Side-chain swaps in a minibinder against a Colletotrichum protein

The target was a Colletotrichum protein containing a type I restriction enzyme R protein N-terminal domain, with the sequence: MHLPVIKRYYNNLKPNSLEVDVDILWSNILPLYFDIRKDYGIEPQQRPYPGVVKTTDFVITAVRNGQPKKIVVIEDKRVSDEGSGAVWQEAVTQVTDYMKVARTSNFVTFRKTETVYAIVTVGRYSRFYKLRKNELQLVDFDNTGGKTYEFKKDEESIDGILLDIVQKTVH

The starting design was a 73-residue helical minibinder: SLDDLSEQQQYDFLMGFGFLALEKYRPKADEVVERVLKAQDEREVTFKDILNIARGVLGDDQYNEIVNITLAQ

In silico complex, binder last:
């Protein structure tokens, strides 16, 4: 994650930055881990279904036998909302809804109930979740009681989490 | 018709159906998810099984509403 381009996108995050500025940062981080040459896809998701409110900004797919399954859900919010418990809760609800539907849909196609992961980012801060194959509630990825990671200060921890998700989604 | 969907079309249908059910009828949609998970612990669950569970929880009117909206996309 310590690349000049990534550092520039992070340093460009200001109090008046928009959600798209957070999307830009993560759109350049995600391919460093979820490699298209290893049959991962990255889908920008603005409107997943006509008549449904947008629920995620990116979805990571693992392609197996020519068919993508949705394995990671990413929701970004703007810098000015970093301190808003309401925005954090809304974002967590949005990824939870997507993860519930994706896990069910993945099972029908691939005959496996597998863990689905989420990354919720508000500005410079991220939280990592999983929806275990048999559960209705999200849990923290690392069982830390809802730890919030700062991109620069917690770079090594974030790198470790992303690598672990890649390892657990090998296909 | 739902009987004619390919496996990929069934996947896409469930994504759309699931989001609409959560948007319009959240308590019932949450119950559908719970019942699908429980069924998956006991047996192999098919596309038709999920739809039958959803119909039982939502009732015919709400089920058909969501099906028709999902298919119209």
């Amino acid at each position: 994650m310590h690349l000049p381009v990534i550092k520039r996108y992070y340093n460009n995050l200001k109090p008046n930055s928009l959600e798209v500025d957070v999307d830009i940062l993560w759109s350049n981080i995600l391919p460093l881990y979820f490699d298209i040459r290893k049959d991962y896809g990255i889908e920008p998701q603005q409107r997943p279904y006509p008549g449904v409110v947008k629920t995620t900004d990116f979805v990571i797919t693992a392609v197996r036998n020519g068919q993508p399954k949705k394995i990671v859900v990413i929701e970004d919010k703007r810098v000015s909302d970093e301190g808003s418990g309401a925005v954090w809760q809304e974002a967590v609800t949005q990824v939870t809804d997507y993860m519930k539907v994706a896990r069910t849909s993945n099972f029908v196609t691939f005959r496996k109930t597998e863990t689905v992961y989420a990354i919720v980012t508000v500005g410079r801060y991220s939280r990592f979740y999983k929806l275990r194959k048999n559960e209705l509630q999200l849990v923290d990825f690392d069982n830390t009681g809802g730890k919030t990671y700062e991109f620069k200060k917690d770079e090594e921890s974030i790198d470790g989490i992303l690598l672990d998700i890649v390892q657990k989604t090998v296909h | 018709s739902l009987d004619d969907l390919s496996e990929q079309q069934q996947y896409d249908f469930l994504m759309g159906f699931g989001f609409l059910a959560l948007e319009k009828y959240r308590p019932k949609a949450d119950e559908v998810v719970e019942r699908v998970l429980k069924a998956q612990d006991e047996r192999e669950v098919t596309f038709k099984d999920i739809l039958n569970i959803a119909r039982g929880v939502l009732g015919d009117d709400q089920y058909n509403e969501i099906v028709n909206i999902t298919l119209a996309q």

The site centred on the target helix running through Asp97, Tyr98, Lys100, Val101 and Ser105, flanked by loops bearing Tyr49 and Leu136 and a strand bearing Lys70. All structures and binding changes were computational predictions, not measurements. Each candidate was built on, and compared with, the best design so far, called the baseline. Swapped residues always belong to the binder, and their contact partners to the target.

The first candidate was Met15Leu/Gln40Thr. Met15, in helix 1, lay against Lys70, Tyr98, Val101, Ala102 and Ser105, while Gln40, in helix 2, touched Phe107 and hydrogen-bonded to Thr113. The pair seemed to hurt predicted binding. Leu15 lost Tyr98 and Ala102, and Thr40 lost the hydrogen bond, so shorter reach at either position may have been responsible.

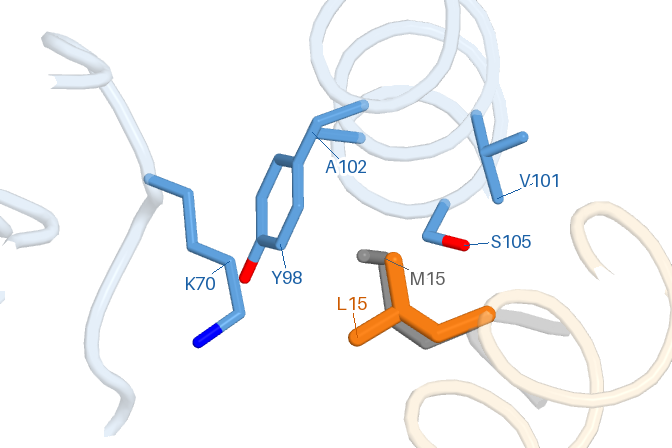
Met15Leu beside target Lys70, Tyr98 and Val101, with the old side chain gray, the new one orange and target residues blue. In every panel, a dashed line is a polar contact in that particular model; the discussion ignores those that don't recur across predictions.

Tyr11Pro/Asp41Glu changed a helix 1 tyrosine that contacted Lys70, Ser105, Asn106 and Thr109, with hydrogen bonds to Asn106 and the Lys70 backbone, and a helix 2 aspartate that grazed Asn134. In this binder the pair boosted predicted binding, and it became the baseline. Pro11 made only a backbone hydrogen bond to Ser105, and Glu41 still grazed Asn134. The contacts did not explain the gain, and neither swap could be credited alone.

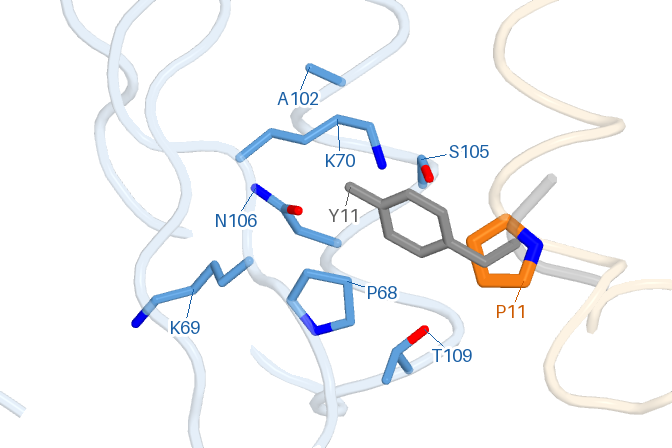
Tyr11Pro near target Lys70, Ser105, Asn106 and Thr109.

Gly16Pro altered a helix 1 residue with no lasting target contact. The likely effect was that predicted binding became much weaker, and the model could not place the binder reliably. Proline lacks a backbone amide hydrogen and, deeper into the helix than position 11, probably distorted it.

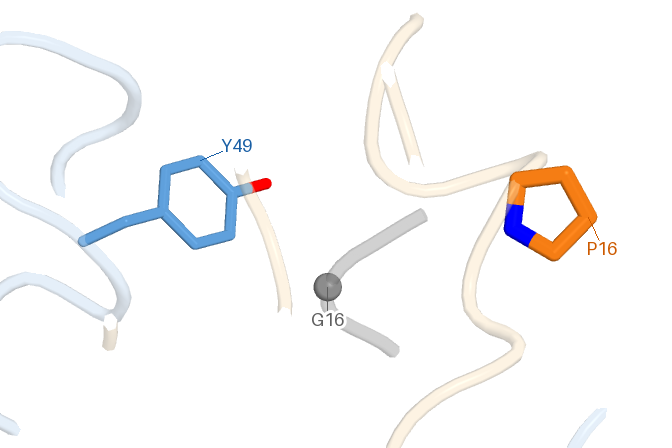
Gly16Pro laid onto the earlier design's pose, near target Tyr49.

Phe17Asn replaced the next residue, which also lacked a consistent partner. The computed effect on binding was strongly negative, again without a trustworthy pose. The ring may have supported the binder's own core, which a small polar amide would do poorly.

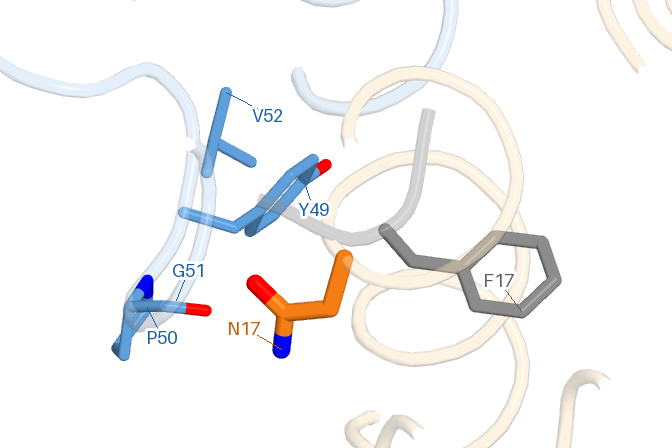
Phe17Asn with the target loop from Tyr49 to Val52.

Glu34Gln removed the charge from a helix 2 residue resting on Leu136. Against the baseline, predicted binding was about equivalent. Gln34 kept the contact, which presumably relied on the side chain's carbon atoms.

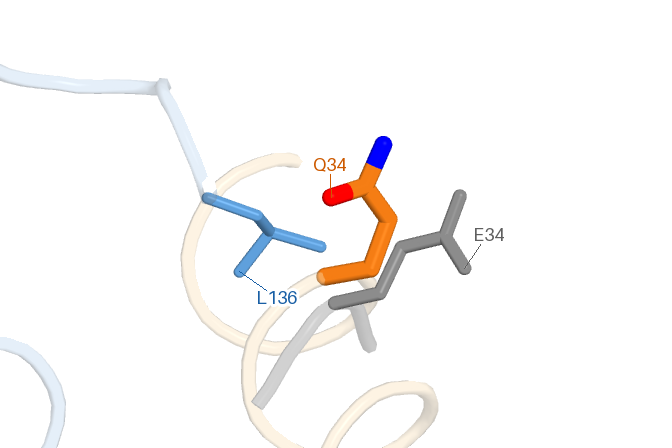
Glu34Gln beside target Leu136.

Met15Phe/Leu37Trp enlarged both the methionine lying among Lys70, Tyr98 and their neighbours and a helix 2 leucine touching Arg103, Asn134 and Leu136. The pair seemed to hurt modelled binding severely. Phe15 exchanged Ser105 for Gln45, and Trp37 exchanged Asn134 for Lys100. Either rigid ring may have been too bulky for its place.

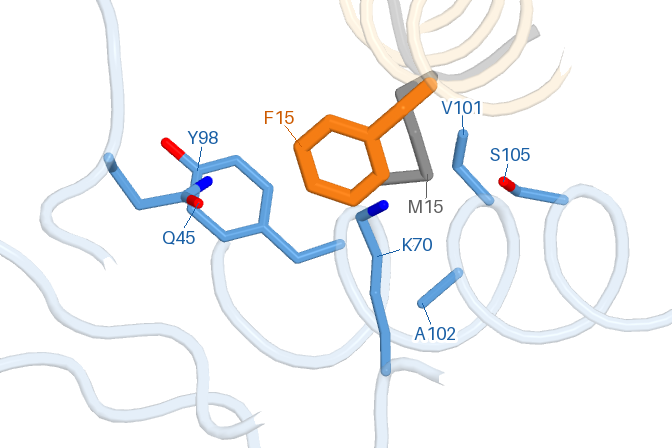
Met15Phe among target Gln45, Lys70, Tyr98, Val101, Ala102 and Ser105.

Val33Phe enlarged a helix 2 residue that touched only Lys100. This swap boosted predicted binding and was carried forward. Phe33 retained Lys100 and reached Val101, suggesting that the ring covered nonpolar surface the valine had left open.

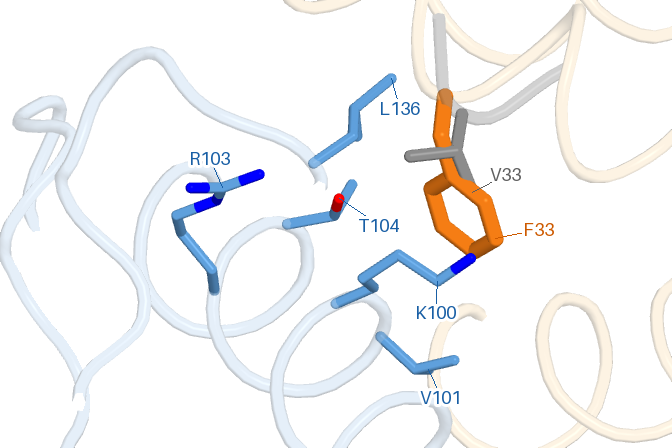
Val33Phe near target Lys100, Val101 and Thr104.

Ile69Val/Thr70Val concerned helix 4, where Ile69 leaned on Tyr49 and hydrogen-bonded to it through the backbone, and Thr70 merely brushed it. Binding was expected to become neither stronger nor weaker. Val69 hardly reached Tyr49 and Val70 had no stable partner, so this edge appeared to contribute little.

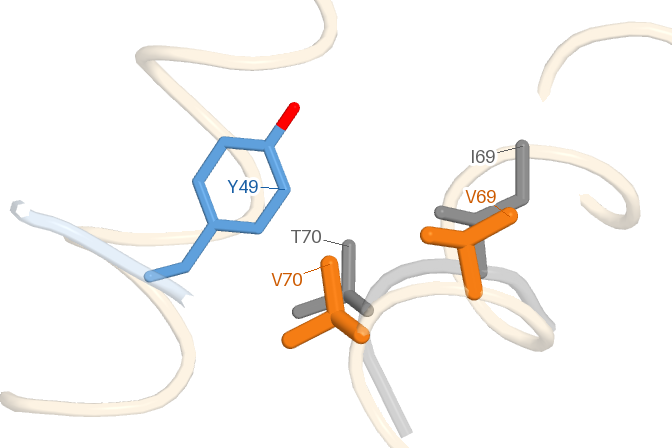
Ile69Val/Thr70Val beside target Tyr49.

In Glu23Met/Ile50Leu, the original helix 1 glutamate touched Val52 and the helix 3 isoleucine touched Thr104. The predicted effect on binding was roughly neutral. Met23 added Gly51 and Leu50 kept Thr104, while binder Leu37 lost Arg103 and binder Val45 lost its backbone hydrogen bond to Arg111. Gains and losses may have cancelled.

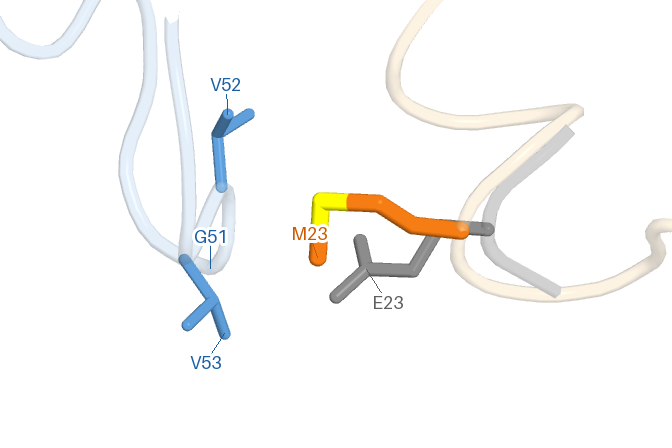
Glu23Met near target Gly51, Val52 and Val53.

Thr70Ile returned to the threonine at the fringe of Tyr49. Candidate and baseline were about equivalent in computed binding. Ile70 did settle against the tyrosine, but the contact was apparently too peripheral to matter.

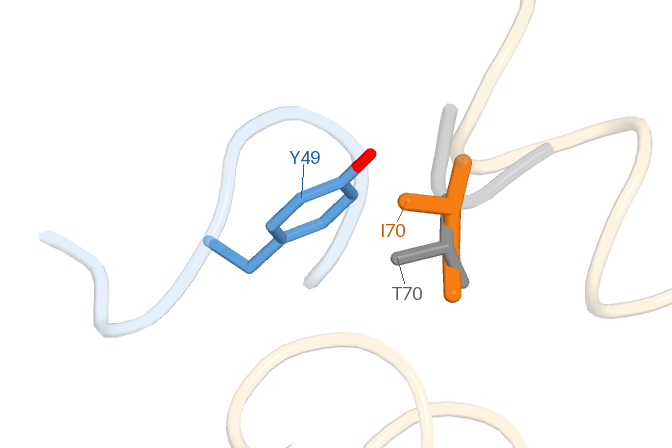
Thr70Ile beside target Tyr49.

Phe19Arg/Ile50Lys put positive charges in place of the helix 1 ring contacting Pro48, Asp97, Tyr98 and Val101 and the isoleucine on Thr104. The pair seemed very damaging to predicted binding. Arg19 hydrogen-bonded to Thr55 but lost Pro48 and Asp97, and Lys50 hydrogen-bonded to the Thr104 backbone. Binder Val45 also lost Phe107 and Arg111. The new bonds probably could not repay the cost of partly burying charge at one or both positions.

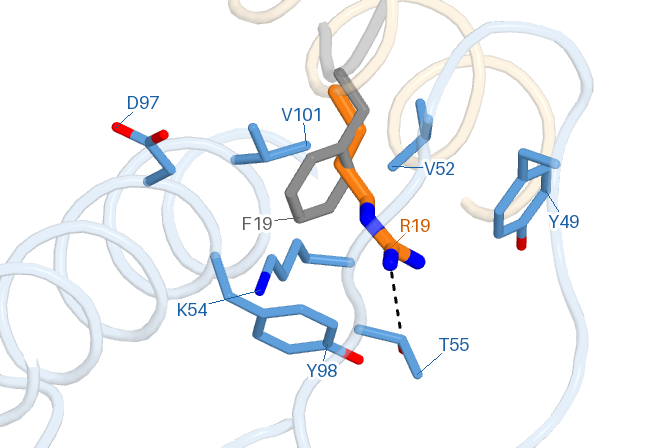
Phe19Arg near target Thr55, Asp97, Tyr98 and Val101.

Leu22Arg/Glu34Ser replaced the helix 1 leucine against Asp97 and the glutamate against Leu136. It sharply reduced predicted binding and left the pose uncertain. Arginine may have crowded binder Arg26, already paired with Asp97, or serine may have been too short for Leu136.

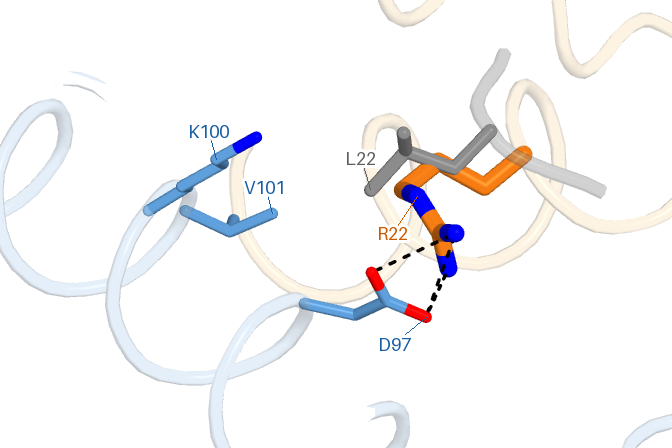
Leu22Arg with target Asp97, Lys100 and Val101.

Met15Gln substituted a polar side chain of similar length for the methionine between Lys70 and the target helix. The predicted effect was that binding weakened. Gln15 hydrogen-bonded to Lys70 and kept Val101 but gave up Tyr98, Ala102 and Ser105. Together with the leucine and phenylalanine candidates, this suggested a preference for a long, flexible, nonpolar chain.

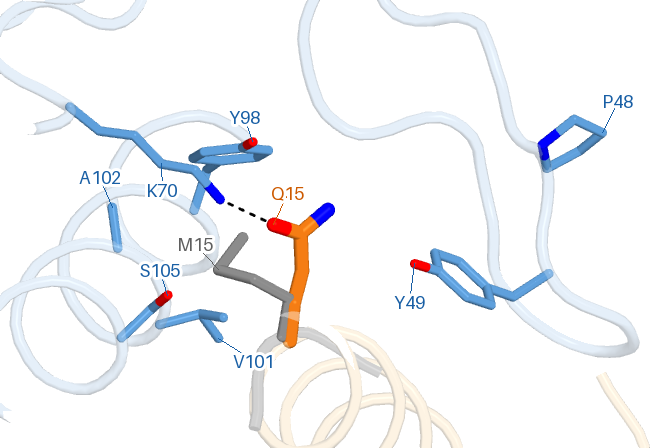
Met15Gln among target Lys70, Tyr98, Val101, Ala102 and Ser105.

Glu41Arg/Thr70Met changed two residues that only skimmed Asn134 and Tyr49, respectively. The modelled effect on binding was essentially neutral. Arg41 stayed marginal despite the reversed charge, and Met70 rested on Tyr49, consistent with both positions lying on a tolerant rim.

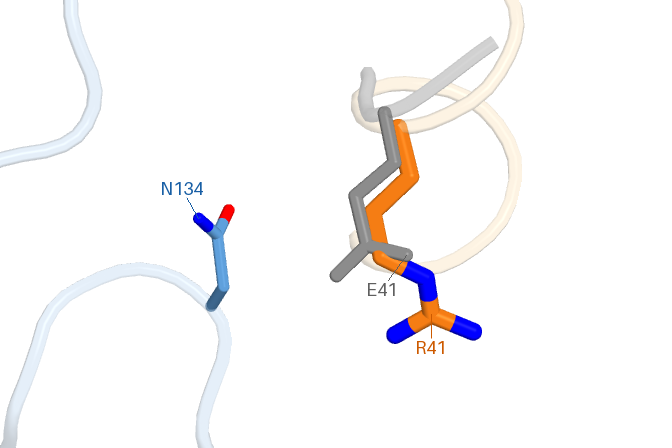
Glu41Arg near target Asn134.

Glu34Lys reversed the charge of the residue on Leu136. Relative to the baseline, predicted binding was much the same. Lys34 preserved the contact, as glutamine had, so a reasonably long chain seemed sufficient whatever its charge.

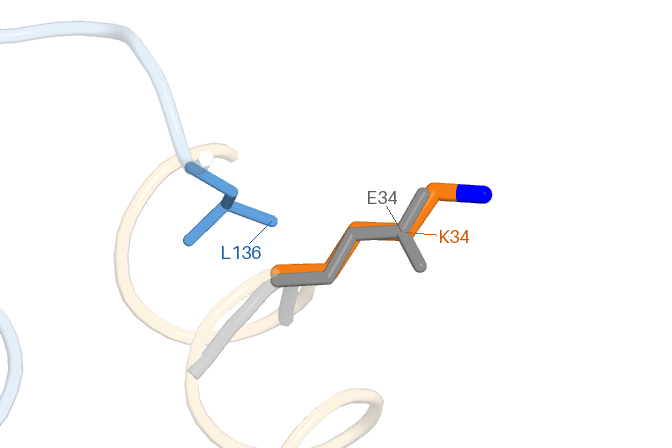
Glu34Lys beside target Leu136.

Glu23Leu/Ile50His revisited the residues touching Val52 and Thr104. The pair seemed to hurt computed binding greatly. Leu23 lost hold of the target, His50 remained on Thr104, and binder Val45 lost Phe107 and Arg111. Since Met23/Leu50 had been tolerated, the cause may have been shorter reach at 23, polarity at 50, or both.

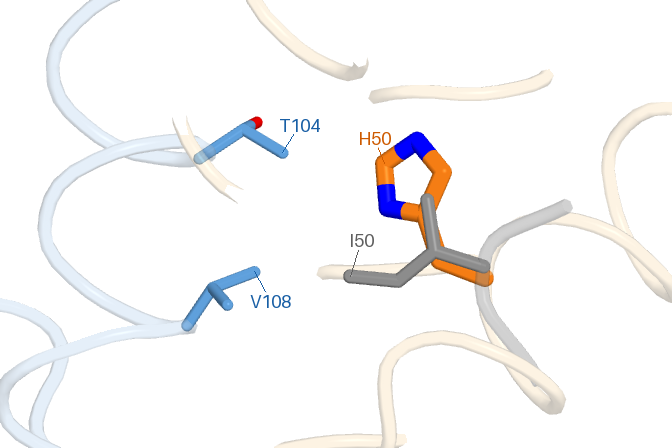
Ile50His near target Thr104 and Val108.

Phe19Met exchanged the ring against Pro48, Asp97, Tyr98 and Val101 for a flexible chain. It boosted predicted binding and became the baseline. Met19 kept the helix contacts and traded Pro48 for Tyr49 and Val52. Binder Met15, Leu20 and Ile69 gained Tyr49, Gly51 and Pro50, respectively, although binder Glu44 lost its salt bridge to Arg111. Methionine probably let the target loop fit more closely.

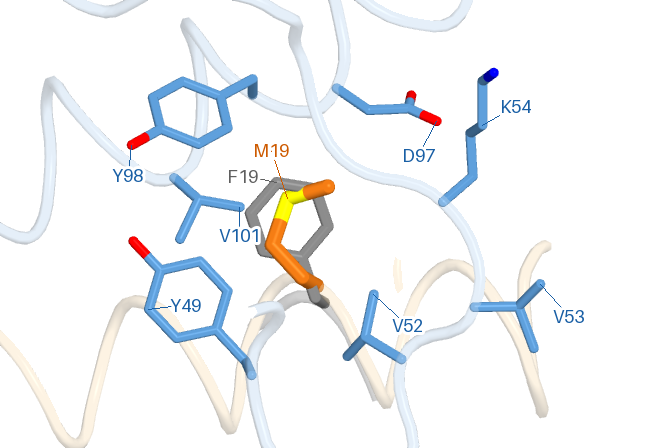
Phe19Met among target Tyr49, Val52, Asp97, Tyr98 and Val101.

Met19Phe/Val45Gln restored the ring where methionine had bridged the target's loop and helix, and replaced a loop valine that grazed Phe107. Binding was expected to become much weaker. Phe19 touched only Thr55 and Tyr98, Gln45 brushed Phe107 and Arg111, and binder Leu20 and Glu23 lost contacts with the target loop, though the Glu44 salt bridge returned. This fitted a preference for methionine, but Gln45 may have added to the loss.

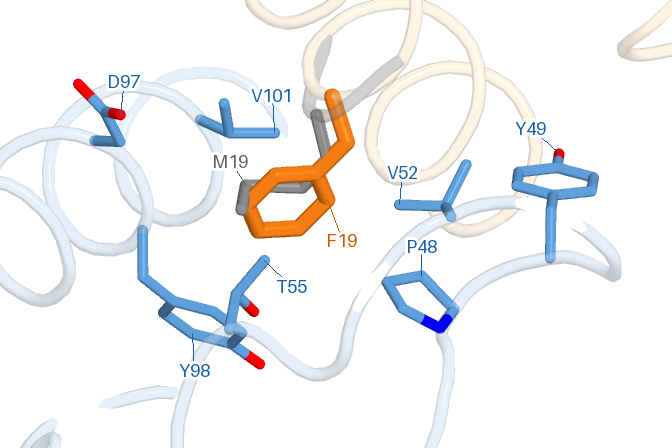
Met19Phe near target Tyr49, Val52, Thr55 and Tyr98.

The best design overall was therefore Tyr11Pro/Phe19Met/Val33Phe/Asp41Glu, predicted to bind far better than the starting design, with a confidently modelled interface: SLDDLSEQQQPDFLMGFGMLALEKYRPKADEVFERVLKAQEEREVTFKDILNIARGVLGDDQYNEIVNITLAQ

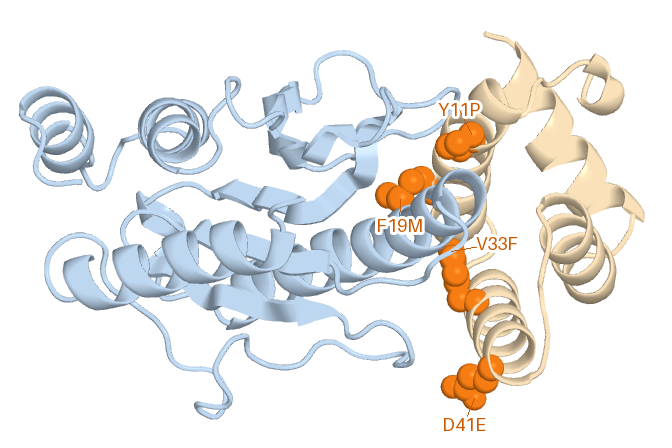
The final complex, with the target pale blue, the binder pale orange and side chains that differ from the start as orange spheres.

The predictions favored a nonpolar centre, with flexible methionines at binder positions 15 and 19 between the target's Tyr49 loop and its Tyr98 and Val101, and phenylalanine at 33 over Lys100 and Val101. Around these, the best design kept Leu22 against Asp97, Leu37 against Arg103 and Leu136, an aliphatic residue at 50 against Thr104, and Glu23 hydrogen-bonded to the backbone of Val53 and Lys54. Salt bridges from binder Arg26 to Asp97 and Asp30 to Lys100 persisted but were never varied. Pro11 was favored only as tested, alongside Glu41, while positions 34, 41, 69 and 70 tolerated some variety.

The predictions disfavored proline at 16, asparagine in place of Phe17 and glutamine at 15. On the less certain evidence of paired swaps, they also argued against larger rings at 15 or 37, positive charge at 19 or 22, and polar side chains at 50.